Engineer: A tryptophan, flanked by other aromatic rings, marks this site on a CULT domain-containing protein from Spongiibacter.

The target is: MSDTPVDPALSKWLETLDEGDEHYLYCQQCAAAITRENARQEINGQHRHRFINPAAVVYEVCCFASAPGVDISGEATREHSWFPAHSWQYAHCIDCASHLGWYFERDGQQAFFALIDARITSH

The starting minibinder is: QTEFEKIKHRLLYSPGPYKLSDLSEEELEIRRRVLRDALKEGEISEEQFEEAMRLIEEALEAKQ

Predicted structure:
Amino acid sequence: MSDTPVDPALSKWLETLDEGDEHYLYCQQCAAAITRENARQEINGQHRHRFINPAAVVYEVCCFASAPGVDISGEATREHSWFPAHSWQYAHCIDCASHLGWYFERDGQQAFFALIDARITSH
Amino acid sequence: QTEFEKIKHRLLYSPGPYKLSDLSEEELEIRRRVLRDALKEGEISEEQFEEAMRLIEEALEAKQ
């Protein structure tokens, strides 16, 4: 066992985070930090949306103002957009490339991330 | 097959509403193929697969 002892102050701080203070949310596949709980926002009055996509797959997504742990890719397009007049791009985990959701933007509005609830975790 | 994979990627990973009732029977069958492949490859859960297949079956039944 070659462990450096955890600083007691750091350990206490980490315990506070586990009790529901401003937590990170992690990639379900690889545990990379994706975003924070305090980045949740409401779009159209809801932070959680249940949508069907072109393959008839139902996604439950949560909306976030920021998601530093994703990589945004693909050409922006308004084709098949759940949010009217928004263009979108893919959002993948920056570490493992798991598809985590989409990045949406519209002129005159702040951009946001819609992340698939089942693919991010608080644990 | 490259063409199937492009169709699968576009259908499976695009967001966005559309009406299944607007799709032809052939287009609905393509989605069933995509969903079966996605389940086999672990790209969707069994729950997602079952619900998507049910929605497609309802759309096919409505086309009497």

Analyst: All structures and outcomes here are computed, not measured, and each effect comes from comparing modelled interfaces. Each step changes the parent, the best binder so far.

Engineer: What about phenylalanine in place of both Leu11 and Tyr13, and methionine in place of Leu55? Leu11 rests on target Pro54 and Ala55, Tyr13 on His99, and Leu55 grazes Ile52 and Ala56.

Analyst: Predicted binding is reduced. Phe13 adds target Tyr90 and Met55 fits more closely, but Phe11 loses target Pro54, which may outweigh those gains.

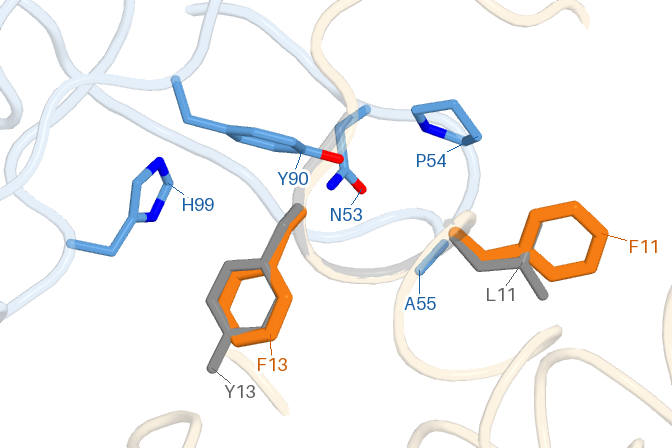
Phenylalanines (orange) replace Leu11 and Tyr13 (gray), with target Pro54, Ala55, Tyr90 and His99 in blue. Here and below, any dashes link polar atoms that lie close in one sampled model; a bond that most other predictions lack is treated as absent in the text.

Engineer: And leucine in place of Pro15, asparagine in place of Pro17, and lysine in place of Glu51? Pro15 nestles among target Trp82, Trp88, Trp102 and Phe104, Pro17 touches Trp82, and Glu51 pairs with Arg50.

Analyst: Predicted binding is greatly reduced, with no reliable placement. Disturbing the aromatic pocket or reversing the charge could be responsible.

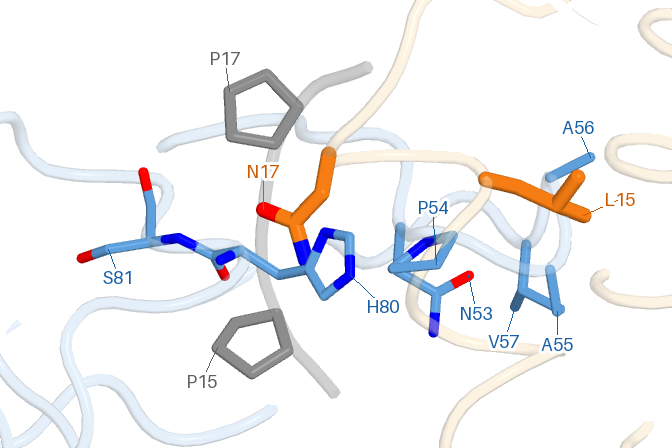
Leu15 and Asn17, overlaid on the parent's pose, with target Pro54 and His80.

Engineer: What of lysine in place of Ser14, serine in place of Pro15, and asparagine in place of Gly16? Flanking the pocket proline, Ser14 and Gly16 hydrogen-bond through their backbones to target Asn53 and His80.

Analyst: The reduction in predicted binding is large, and the pose uncertain. This loop's shape may depend on rigid proline beside flexible glycine.

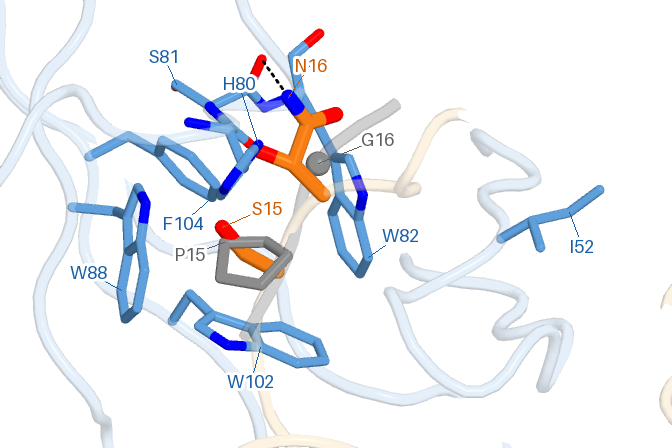
Ser15 and Asn16 with target His80, Trp82 and Trp88.

Engineer: How about lysine in place of Arg10 and glutamine in place of Tyr13, in the first helix? Arg10 has no stable partner, while Tyr13 meets target His99 and Trp102.

Analyst: Predicted binding is improved, and both changes carry forward. Gln13 adds packing against target Tyr90 and a hydrogen bond to His92, while Lys10 brushes Glu79. The amide may suit this polar rim, though neither change is isolated.

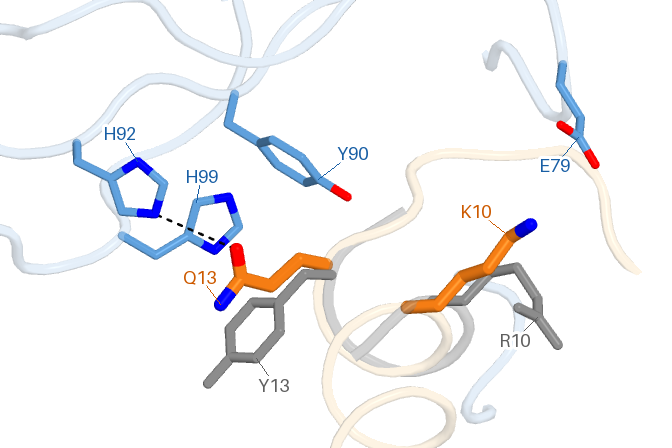
Gln13 and Lys10 with target Glu79, Tyr90 and His92.

Engineer: And tryptophan in place of Pro15, the pocket residue, with valine in place of Gln48, which lies against target Val57?

Analyst: Predicted binding is sharply reduced, and no dependable pose emerges. Tryptophan is plausibly too bulky, although Val48 may contribute.

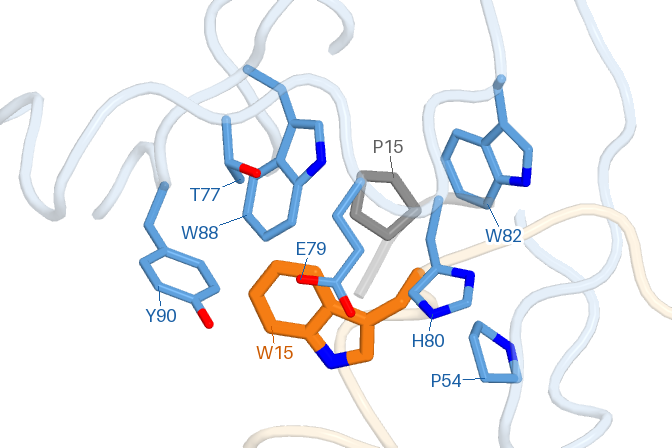
Trp15, overlaid on the parent's pose, with target Trp82 and Trp88.

Engineer: What follows from aspartate in place of both Glu41 and Glu43, and phenylalanine in place of Leu55? Glu41 has no lasting contact, Glu43's backbone bonds to target Arg119, and Leu55 skims Ile52 and Ala56.

Analyst: This step improves predicted binding and becomes the parent. The aspartates behave as before, while Phe55 settles against target Ile52. Its larger ring may fill a hydrophobic gap, but the credit could be shared.

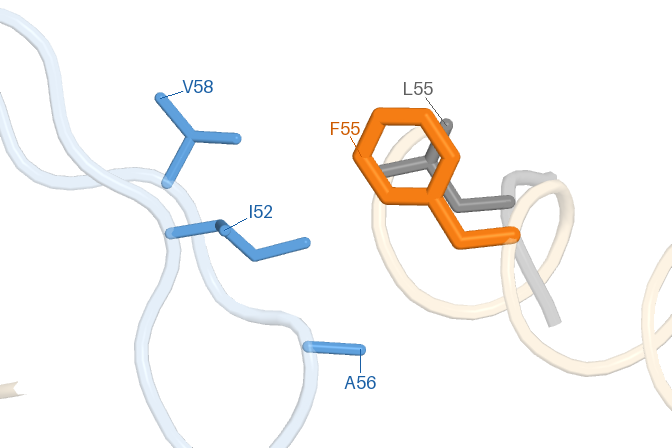
Phe55 with target Ile52, Ala56 and Val58.

Engineer: Consider serine in place of Gly16, threonine in place of Arg31, and glutamine in place of Ala52. Gly16 and Arg31 bond to the target backbone at His80 and Pro54, and Ala52 touches target Ala56 and Val57.

Analyst: Predicted binding is much reduced, leaving the placement unresolved. Threonine probably lacks arginine's reach, and the other changes may crowd tight spaces.

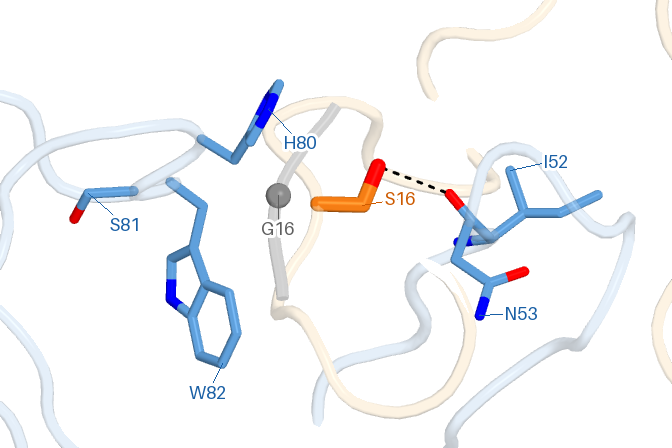
Ser16 with target His80, Ser81 and Trp82.

Engineer: What about tryptophan in place of Leu12, methionine in place of Pro15, and leucine in place of Gly16? Leu12's backbone bonds to target Asn53 and Tyr59, while the others engage the pocket and His80.

Analyst: Predicted binding is heavily reduced. Without a trustworthy pose, overcrowding is only a guess.

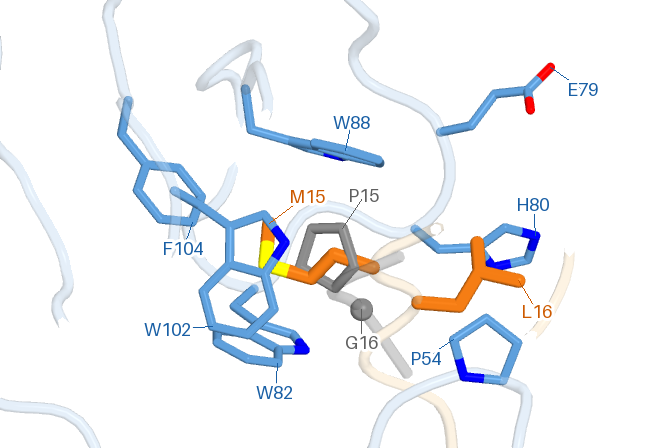
Met15 and Leu16 with target His80, Trp82 and Trp102.

Engineer: And threonine in place of Pro17, valine in place of Tyr18, and alanine in place of Asp37? Pro17 touches target Trp82, Tyr18 touches Pro54 and His80, and Asp37 touches nothing consistently.

Analyst: Predicted binding is improved, so all three stay. Thr17's backbone bonds to target His80, and those of Pro15 and Gly16 to Trp82. Val18 keeps target Pro54, though Gln13 loses its His92 bond. Unlike proline, threonine has a backbone NH, which may help the loops pair.

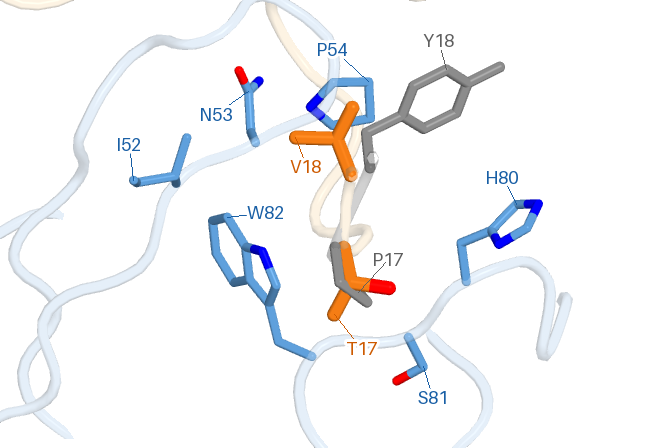
Thr17 and Val18 with target Pro54, His80 and Trp82.

Engineer: What of asparagine in place of Pro15, glutamate in place of Leu20, and lysine in place of Glu51? The originals meet the target's pocket, Ala56 and Arg50, respectively.

Analyst: Predicted binding is greatly reduced. The binder shifts, with Glu20 reaching target Trp13, Lys51 pairing with target Asp18, and Asn15 holding nothing steadily. These contacts apparently cannot replace the original anchors.

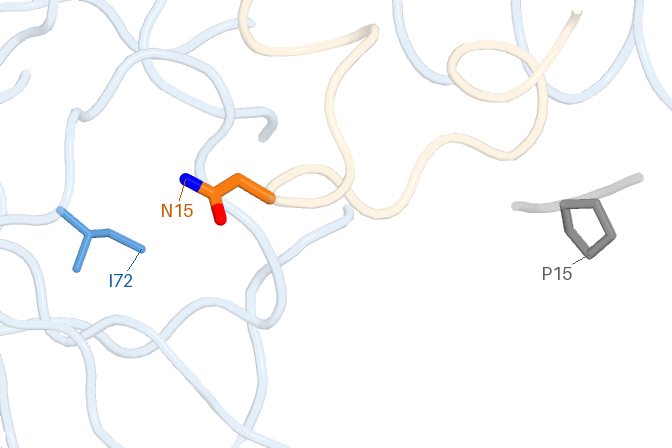
Asn15 with target Ile72, the parent overlaid on the new pose.

Engineer: How about glycine in place of Ala38, which lacks a regular partner, and valine in place of Ile56, which rests on target Ala56?

Analyst: Predicted binding is essentially unchanged, so the parent stays. Val56 only grazes that alanine, suggesting a peripheral contact.

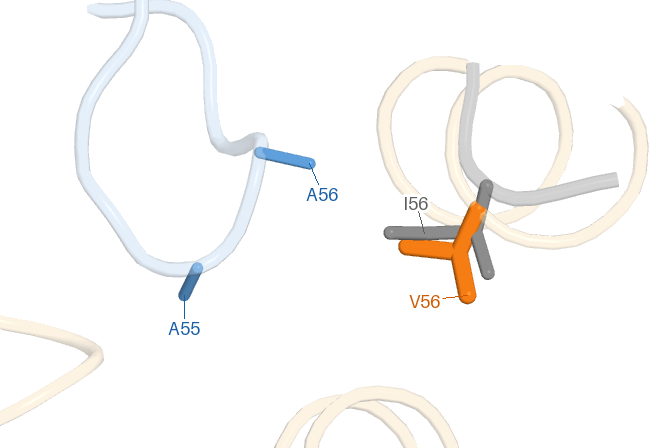
Val56 with target Ala55 and Ala56.

Engineer: And valine in place of Ile56 again, plus proline in place of Ile44 and aspartate in place of Glu51? Ile44 touches target Val57, and Glu51 meets Arg50 and Val58.

Analyst: A large reduction in predicted binding follows. Pro44 keeps its contact, but Asp51 loses both partners. Asp43 trades its backbone bond to target Arg119 for a salt bridge, and Thr17 loses its His80 bond. Asp51 may be too short, or proline may distort the loop.

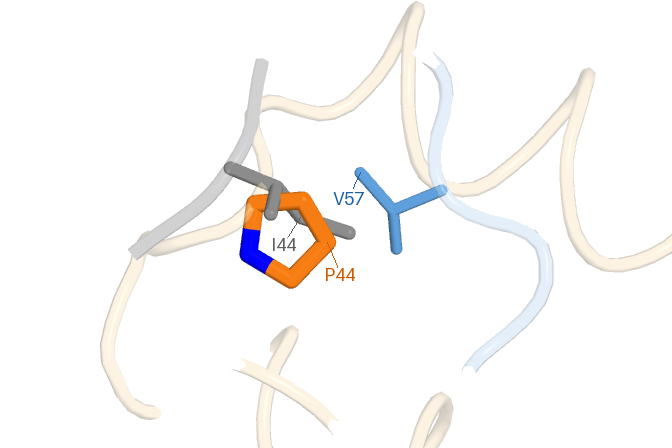
Pro44 with target Val57.

Engineer: Consider glutamate in place of Leu11, valine in place of Gly16, and arginine in place of Ala52. Leu11 and Ala52 cover target Pro54 through Val57, and Gly16 bonds to His80 and Trp82.

Analyst: Predicted binding is strongly reduced. Glu11 loses leucine's packing, Val16 gains packing but loses its bond to target His80, and Arg52 swaps target Val57 for Pro54. Charge and bulk probably fit poorly here.

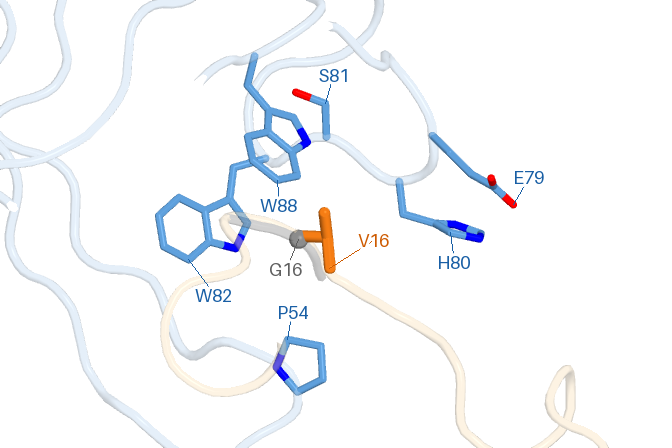
Val16 with target Pro54, His80 and Trp88.

Engineer: What about glutamine in place of Leu11, tyrosine in place of Gln48, and asparagine in place of Ala52? The originals line the target from Asn53 to Val58.

Analyst: Predicted binding is far reduced, with no convincing arrangement. Polar amides may be ill suited to this mostly nonpolar stretch.

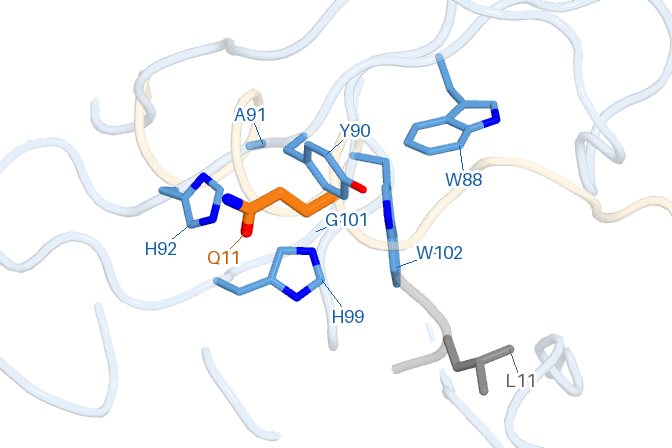
Gln11, overlaid on the parent's pose, with target Tyr90 and Trp102.

Engineer: And alanine in place of Ser14, glutamate in place of Asp43, and methionine in place of Ala52? Ser14 meets target Asn53 and Pro54, Asp43 meets Arg119, and Ala52 meets Ala56 and Val57.

Analyst: This greatly reduces predicted binding and leaves the pose doubtful. Earlier parents tolerate Glu43, so methionine's bulk or serine's lost hydroxyl seems likelier to matter.

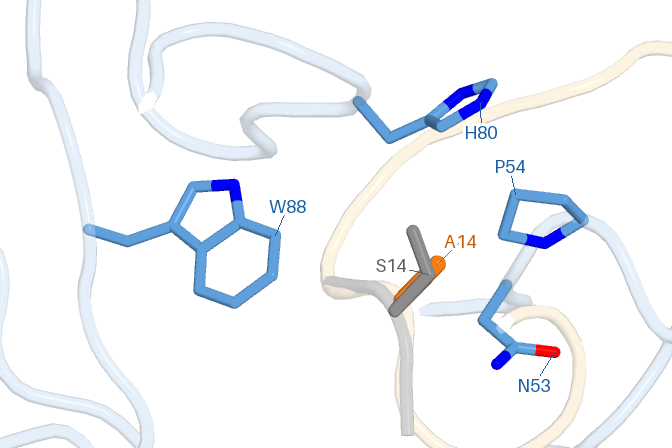
Ala14 with target Asn53 and Pro54.

Engineer: What of phenylalanine in place of Leu12, serine in place of Asp43, and arginine in place of Ile44? Leu12 bonds to target Asn53 and Tyr59, Asp43 to Arg119, and Ile44 covers Val57.

Analyst: Predicted binding is severely reduced. Losing hydrophobic Ile44 might matter, but the pose is too uncertain for contacts to explain it.

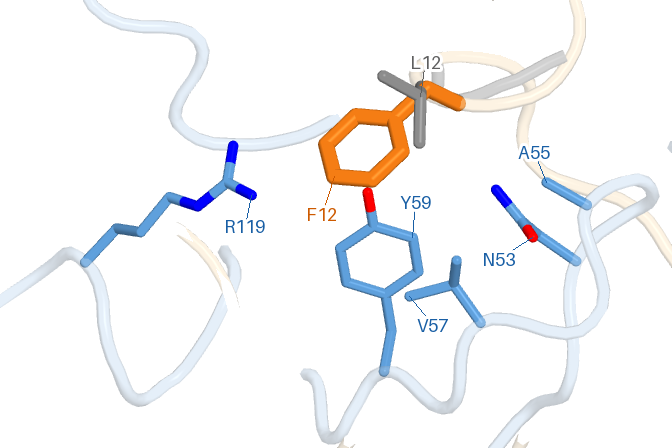
Phe12 with target Asn53 and Tyr59.

Engineer: Which design leads overall?

Analyst: The one carrying Lys10, Gln13, Thr17, Val18, Ala37, Asp41, Asp43 and Phe55, with a confidently modelled interface and predicted binding greatly improved over the start.

Its sequence is: QTEFEKIKHKLLQSPGTVKLSDLSEEELEIRRRVLRAALKDGDISEEQFEEAMRFIEEALEAKQ

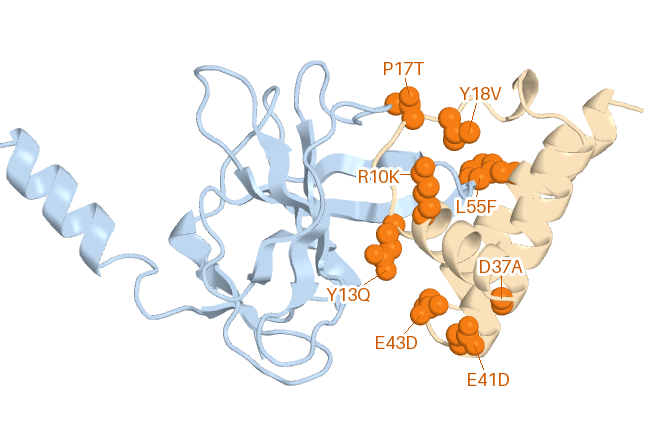
The final complex, target pale blue and binder pale orange, with changed side chains as orange spheres.

Engineer: So what does this target want?

Analyst: The predictions favor binder Pro15 in the aromatic pocket, with Ser14 and Gly16 beside it and a loop backbone able to pair with target His80 and Trp82, as Thr17 allows. Nearby, the backbones of binder Leu11 and Leu12 bond to target Asn53, and polar Gln13 fits the rim.

Along target Ile52 to Val58, they favor hydrophobic binder residues, namely Leu11, Ile44, Phe55 and a small Ala52, with Glu51 long enough to reach target Arg50. They disfavor replacing Pro15, enlarging Gly16 or Ala52, making Leu11 polar, and shortening Glu51 or reversing its charge. Since the changes come in groups, each single preference remains an inference.